# Changing a minibinder against a bacterial RnfH family protein

The surface this binder covers on its target, a bacterial RnfH family protein, takes in an exposed strand, a neighboring patch of strands and loops, and a basic helix near the C-terminus. The 63-residue binder meets it with a short N-terminal strand and two helices.

Target sequence: MSENGKIVVEVVYAHPNKYFLKKLELDSPLSIQNVILQSGVLQKYTEIDLRENKVGIFSRPAKLTDLVENGDRIEIYRPLIADPKEIRRKRAEEQKK

Starting binder: HEEYEVSPKTYARAEKEAAAMAAKLEKKLEALAAKLGITEEEIEEILFYFYNHFLMELLIKNQ

Here is the predicted structure of the unmutated complex.
């Protein structure tokens, strides 16, 4: 009896002026860290440091040791990209459209 | 290909929309903070992940 189905996941990293999106097919569940490594994103964006960059799945914090599930989108966030609180303060200070 | 170009206008629009969505959520969380026992630090974390997720969604969707 075949128990092995493909697990399809995505790795996304947004950089100013572009974004990285890689879809991977896996034979078995891998950790989020291993999926990120296999995606090649770390080779393309050397500024990414998984000890510093926060990682989420659909707006929720994710641990690098968690195993991925079919349909997961692993999102790597830039540090200090766009703090909603800071953006709101800047907009209020300018009082312009 | 695994990299997709984003014009400065598209990026700025996505940031503005994601910030607007996050601002609406912030008002709801602040109104409920005492009742739900949510700290200021927890609100900031929720908004960080929410904002960045929707920013990514908007960039990908406008491809």

All structures and effects described here are inferred from computer predictions, and none has been measured. Each variant is made from the parent sequence, the best design up to that point, and compared with it. Changes always refer to binder residues.

## Y11→W + E44→D

What follows from enlarging a ring in the first helix and shortening an acid in the second?

Predicted binding is improved, and both changes enter the parent sequence. Y11 touched only target P16, whereas W11 spreads across the target's turn from A14 to K18. D44 gives up the salt bridge that E44 made with target K85. The broader ring is the likelier source of the gain, though neither change is tested alone.

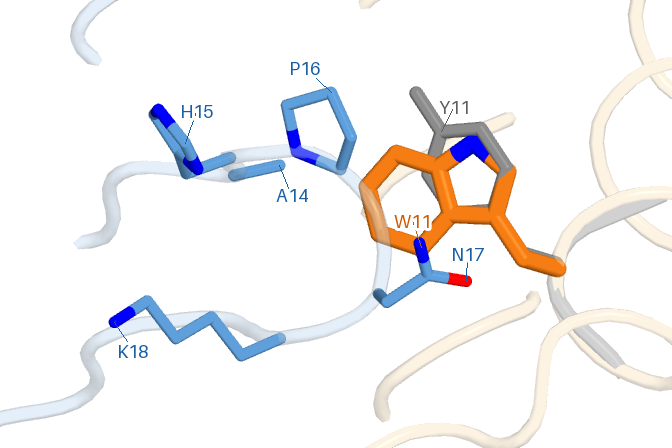
Y11→W beside target A14 to K18, with the old binder overlaid on the new pose, the old side chain gray, the new one orange and target residues blue. Only one of the repeated predictions is pictured each time, with dashes for its possible hydrogen bonds; some don't hold up in repeat predictions, and the text doesn't count them.

## E26→L + F48→D

How does the binder fare with leucine in the first helix and aspartate in the second?

The pair is computed to be unfavorable and is dropped. L26 gains contact with target R88, but D48 keeps only target L80, leaving K54 and Y77, which F48 covered. Binder Y49 also loses several partners. A small charged group is probably a poor substitute for a ring against these tyrosine and lysine side chains.

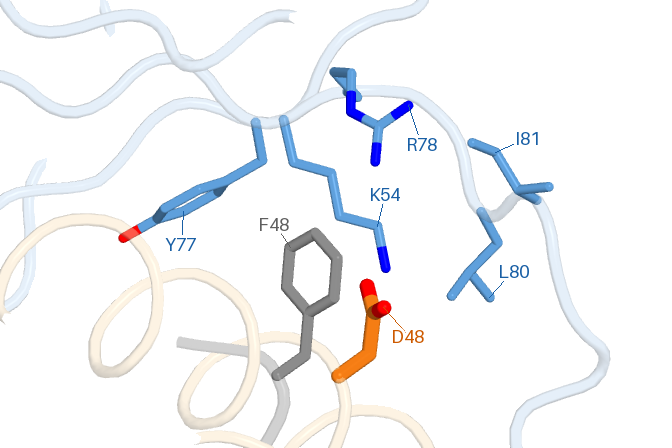
F48→D with target K54, Y77 and L80.

## Y49→W

What does tryptophan do in place of this second-helix tyrosine?

It reduces predicted binding, so Y49 stays. The tyrosine lies between target K54, Y77 and the S59–P61 loop. Tryptophan holds K54 and Y77 and reaches V55, but lets go of the loop, and binder H53 loses target S59 too. The site appears to select for shape more than ring size.

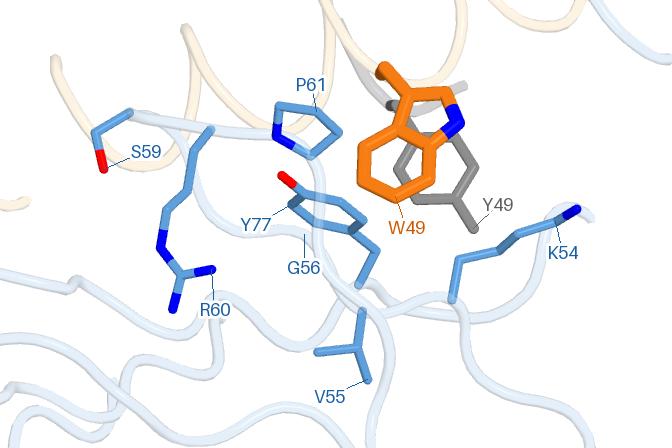
Y49→W among target K54, V55, S59, R60, P61 and Y77.

## E2→Q

What is the effect of removing a charge near the N-terminus?

Predicted binding is essentially unchanged, and E2 is retained. Glutamine loses the salt bridges to target K22 and K44, yet keeps the backbone hydrogen bond to L21 and still rests against F20 and K22. This suggests that the charge adds little to the strand pairing.

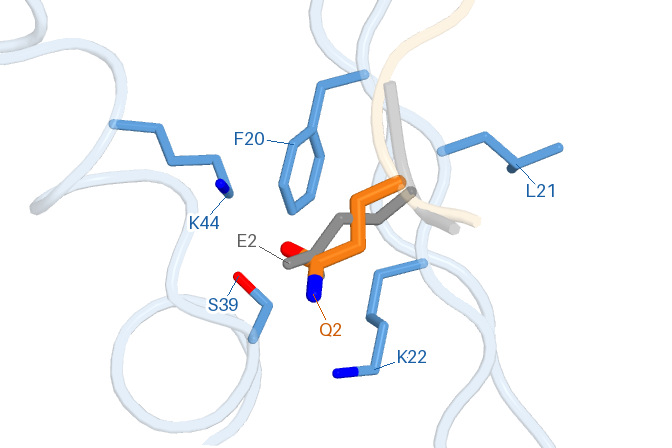
E2→Q near target F20, L21, K22 and K44.

## V6→S + H53→A

What happens with smaller side chains just after the strand and in the second helix?

Predicted binding falls, and neither change is kept. S6 preserves the backbone hydrogen bond to target N17 but loses valine's packing against N17 and Y19. A53 touches only target S59, giving up F58 and the histidine's hydrogen bond to E75. Either loss could explain the result.

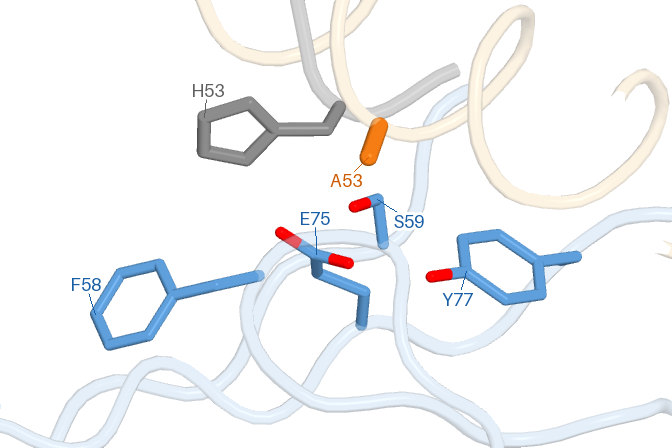
H53→A with target F58, S59 and E75.

## E41→G

How does glycine affect this site in the second helix?

The change is computed to be neutral and is not adopted. Neither residue has steady contact with the target. Binder E26 and E30 gain salt bridges to target R88 in this model, with no evident benefit.

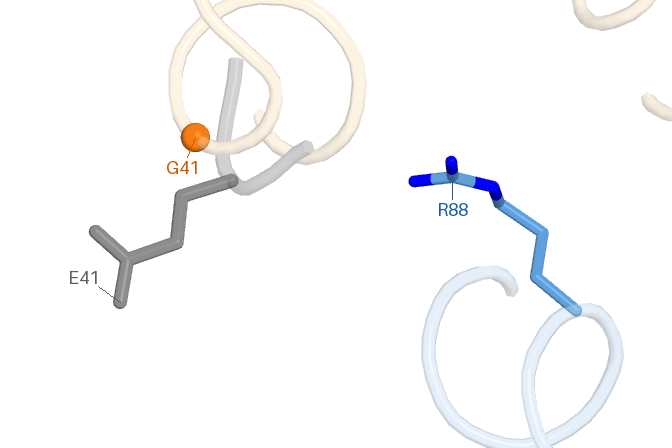
E41→G with target R88.

## K16→R + F54→W

What comes of a conservative swap in each helix?

Together they are computed to be favorable, and both join the parent sequence. Neither position steadily touches the target, before or after. Elsewhere, binder D44 gains a salt bridge to target K85, and Y49 meets target G56. The effect may be indirect, through the binder's own fold, but the contacts do not establish a cause.

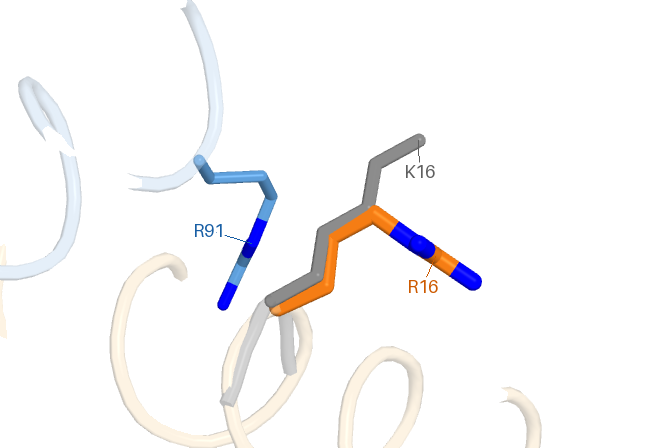
K16→R with target R91, the old binder overlaid on the new pose.

## V6→H + I60→E

How do polar residues fare just after the strand and late in the second helix?

Predicted binding is greatly reduced, and the pair is rejected. H6 adds hydrogen bonds to the backbone of target H15, P16 and K18, but leaves Y19. E60 forms a salt bridge with target R73, yet loses isoleucine's contact with V12 and brings its charge close to target E10. Lost nonpolar packing and charge repulsion plausibly outweigh the new polar bonds, though the two changes cannot be separated.

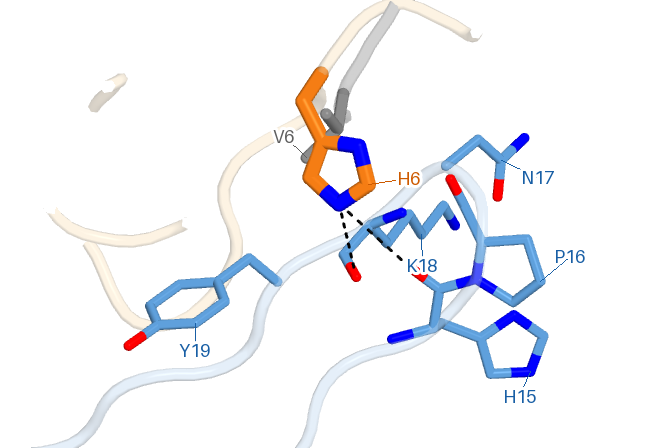
V6→H beside target H15 to Y19, the old binder overlaid on the new pose.

## Y49→R + L59→T

What do arginine and threonine bring to the second helix?

This variant is computed to be unfavorable, so the parent sequence stands. R49 hydrogen-bonds to the backbone of target V55 but abandons tyrosine's broad contact with K54, G56, the S59–P61 loop and Y77. T59 still touches target Y19, as leucine did. Position 49 is the likelier cause: as with tryptophan, the loop contact is lost, and a positive charge may also sit poorly near target K54 and R60.

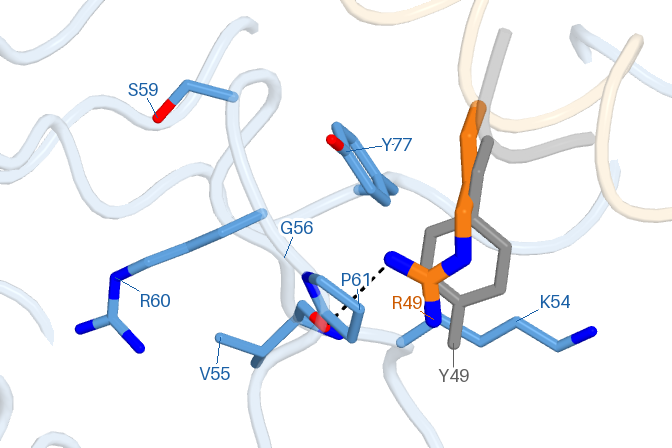
Y49→R among target K54, V55, G56, the S59–P61 loop and Y77.

## M56→I

What does a branched side chain do in place of this second-helix methionine?

Predicted binding improves, and I56 is carried forward. Isoleucine keeps contact with target V12, E75 and Y77 while giving up A14. Since it touches less of the target, the gain may come from a compact, less flexible side chain fitting this patch more snugly.

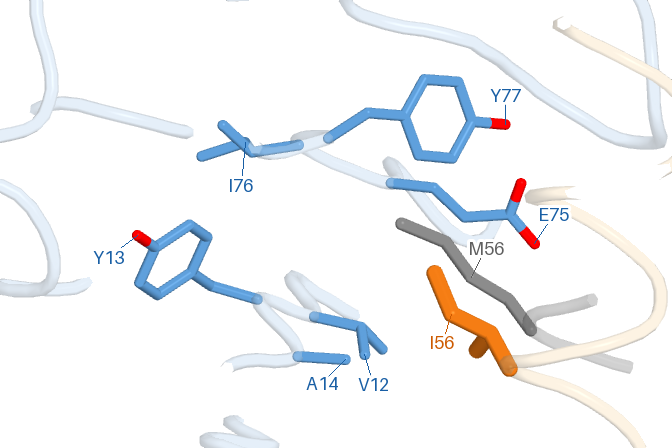
M56→I against target V12, A14, E75 and Y77.

## E5→W + L59→Y

How does the design respond to new rings in the strand and late in the second helix?

The combination reduces predicted binding and is discarded. W5 adds target N17 to the existing K18 contact. Y59 keeps target Y19, reaches A14 and hydrogen-bonds to the backbone of H15, P16 and K18. Meanwhile, binder V6 loses packing and a hydrogen bond with target N17, and binder E3 loses packing with target Y45. The rings may crowd the turn and unsettle the binder's strand.

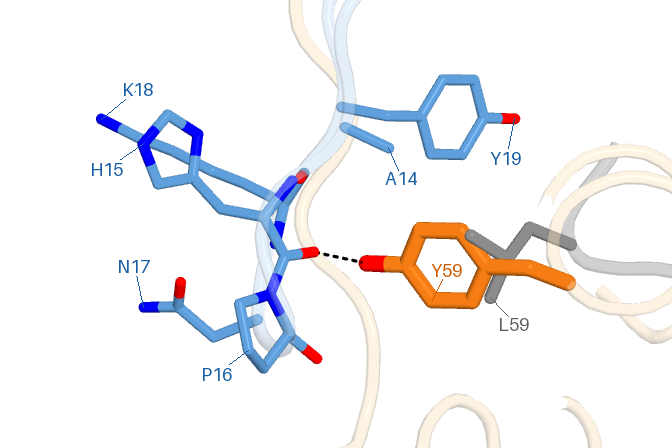
L59→Y beside target A14 to Y19.

## T10→I + E41→D

What is the result of isoleucine in the first helix and a shorter acid in the second?

Predicted binding stays about level, and neither is adopted. Position 10 makes no steady target contact with either residue. D41 gains a salt bridge to target K85, while binder E2 loses one to target K44. The two may cancel, or both may matter little.

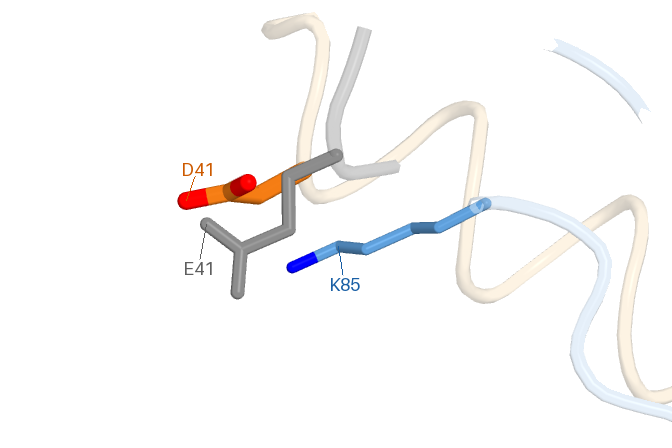
E41→D with target K85.

## E3→A + E40→K

What if an acid in the strand is trimmed and one in the second helix has its charge reversed?

The computed effect is negligible, leaving the parent sequence as it is. A3 loses the hydrogen bond to target Y45 and only grazes the surface. K40 loses the salt bridge to target R88. Both interactions seem dispensable, perhaps because water competes well for such polar groups.

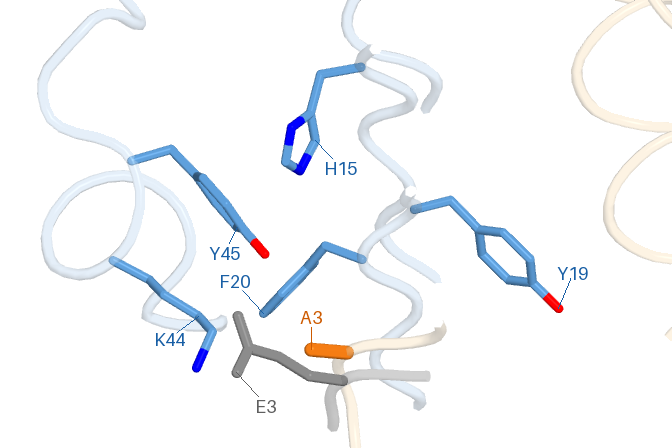
E3→A near target Y19, K44 and Y45.

## E26→K + E40→A

How does replacing an acid in each helix play out?

Predicted binding is practically unchanged, and the glutamates remain. E26 paired with target R88 and R91, and E40 with R88; neither replacement has a steady target contact. Binder L47 also leaves target P84. These salt bridges to the basic helix appear to contribute little.

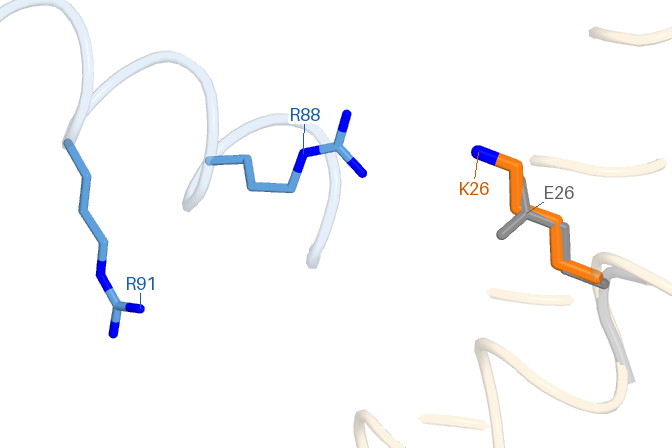
E26→K with target R88 and R91.

## D44→W + Q63→Y

What do aromatic residues do in the second helix and at the C-terminus?

They are computed to be unfavorable as a pair and are not kept. W44 trades aspartate's contact with target K85 and salt bridge with R88 for contact with P84, which binder L47 loses. Y63 leaves target Y19, where glutamine rested. Since other salt bridges to this helix proved expendable, tryptophan's bulk or the lost Y19 contact may matter more than charge.

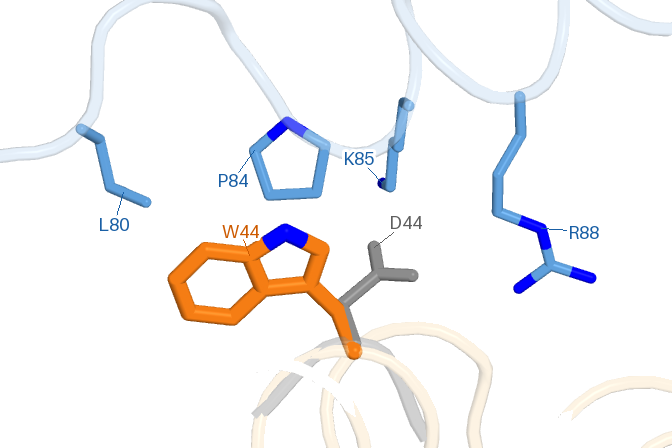
D44→W near target P84, K85 and R88.

## Y51→V + H53→L

How do aliphatic side chains compare with these two rings in the second helix?

Predicted binding drops sharply, and the parent sequence is retained. V51 touches target A82 in place of P84. L53 still meets target F58 and S59 but cannot hydrogen-bond to E75. Both variants that replace H53 lose that bond and fare worse, which suggests that it matters, although each carries another change.

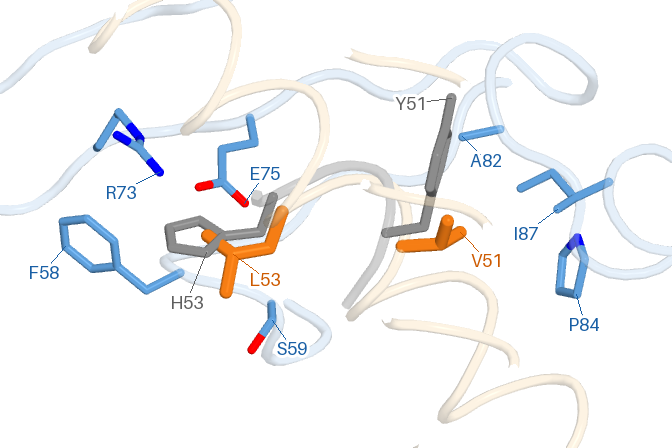
Y51→V + H53→L with target F58, S59, E75, A82 and P84.

## E41→D

What does this shorter acid in the second helix do on its own?

Predicted binding is about the same, so E41 stays. Glutamate has no steady target contact, and aspartate only brushes target K85. As with glycine, the position seems to have little influence.

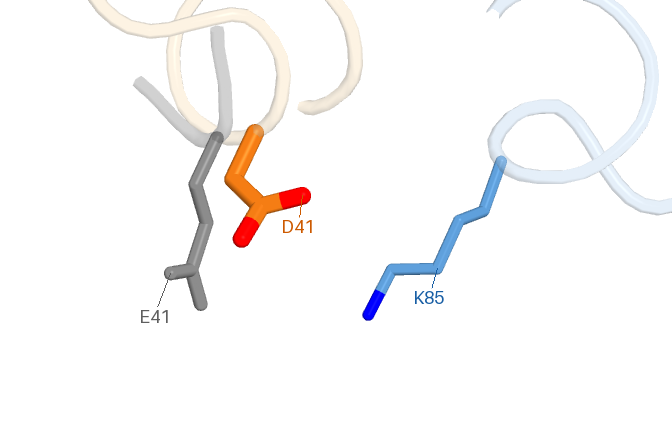
E41→D alone, with target K85.

## The resulting design

The best design carries Y11→W + K16→R + E44→D + F54→W + M56→I. Its predicted binding is greatly improved over the start, and its interface is modelled with confidence.

Final binder: HEEYEVSPKTWARAEREAAAMAAKLEKKLEALAAKLGITEEEIDEILFYFYNHWLIELLIKNQ

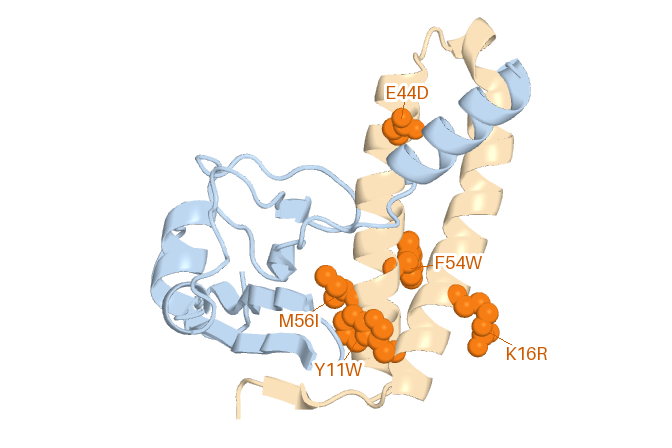
The whole final complex, with the target pale blue, the binder pale orange and side chains that differ from the start as orange spheres.

## What this target wants from a binder

The predictions favor a binder whose positions 2, 4 and 6 make backbone hydrogen bonds with target L21, Y19 and N17. Valine at 6 appears to suit the edge of this pairing, and tryptophan at 11 covers the target's adjoining turn.

The second helix carries much of the remaining interface. Single changes favor tyrosine over tryptophan at 49, against the target's S59–P61 loop and Y77, and isoleucine over methionine at 56, against target V12, E75 and Y77. Paired changes, which are less conclusive, support keeping the rings of F48 and Y51, H53 as a hydrogen-bond partner for target E75, and aliphatic L59 and I60 beside target Y19. R16 and W54 are favored together, for reasons the contacts leave open.

The acids at binder positions 2, 3, 26, 40 and 41 can be replaced with little computed effect. The predictions argue against trading close packing for extra salt bridges or hydrogen bonds, placing an acid near target E10, or adding bulky rings where they may displace the binder's existing contacts.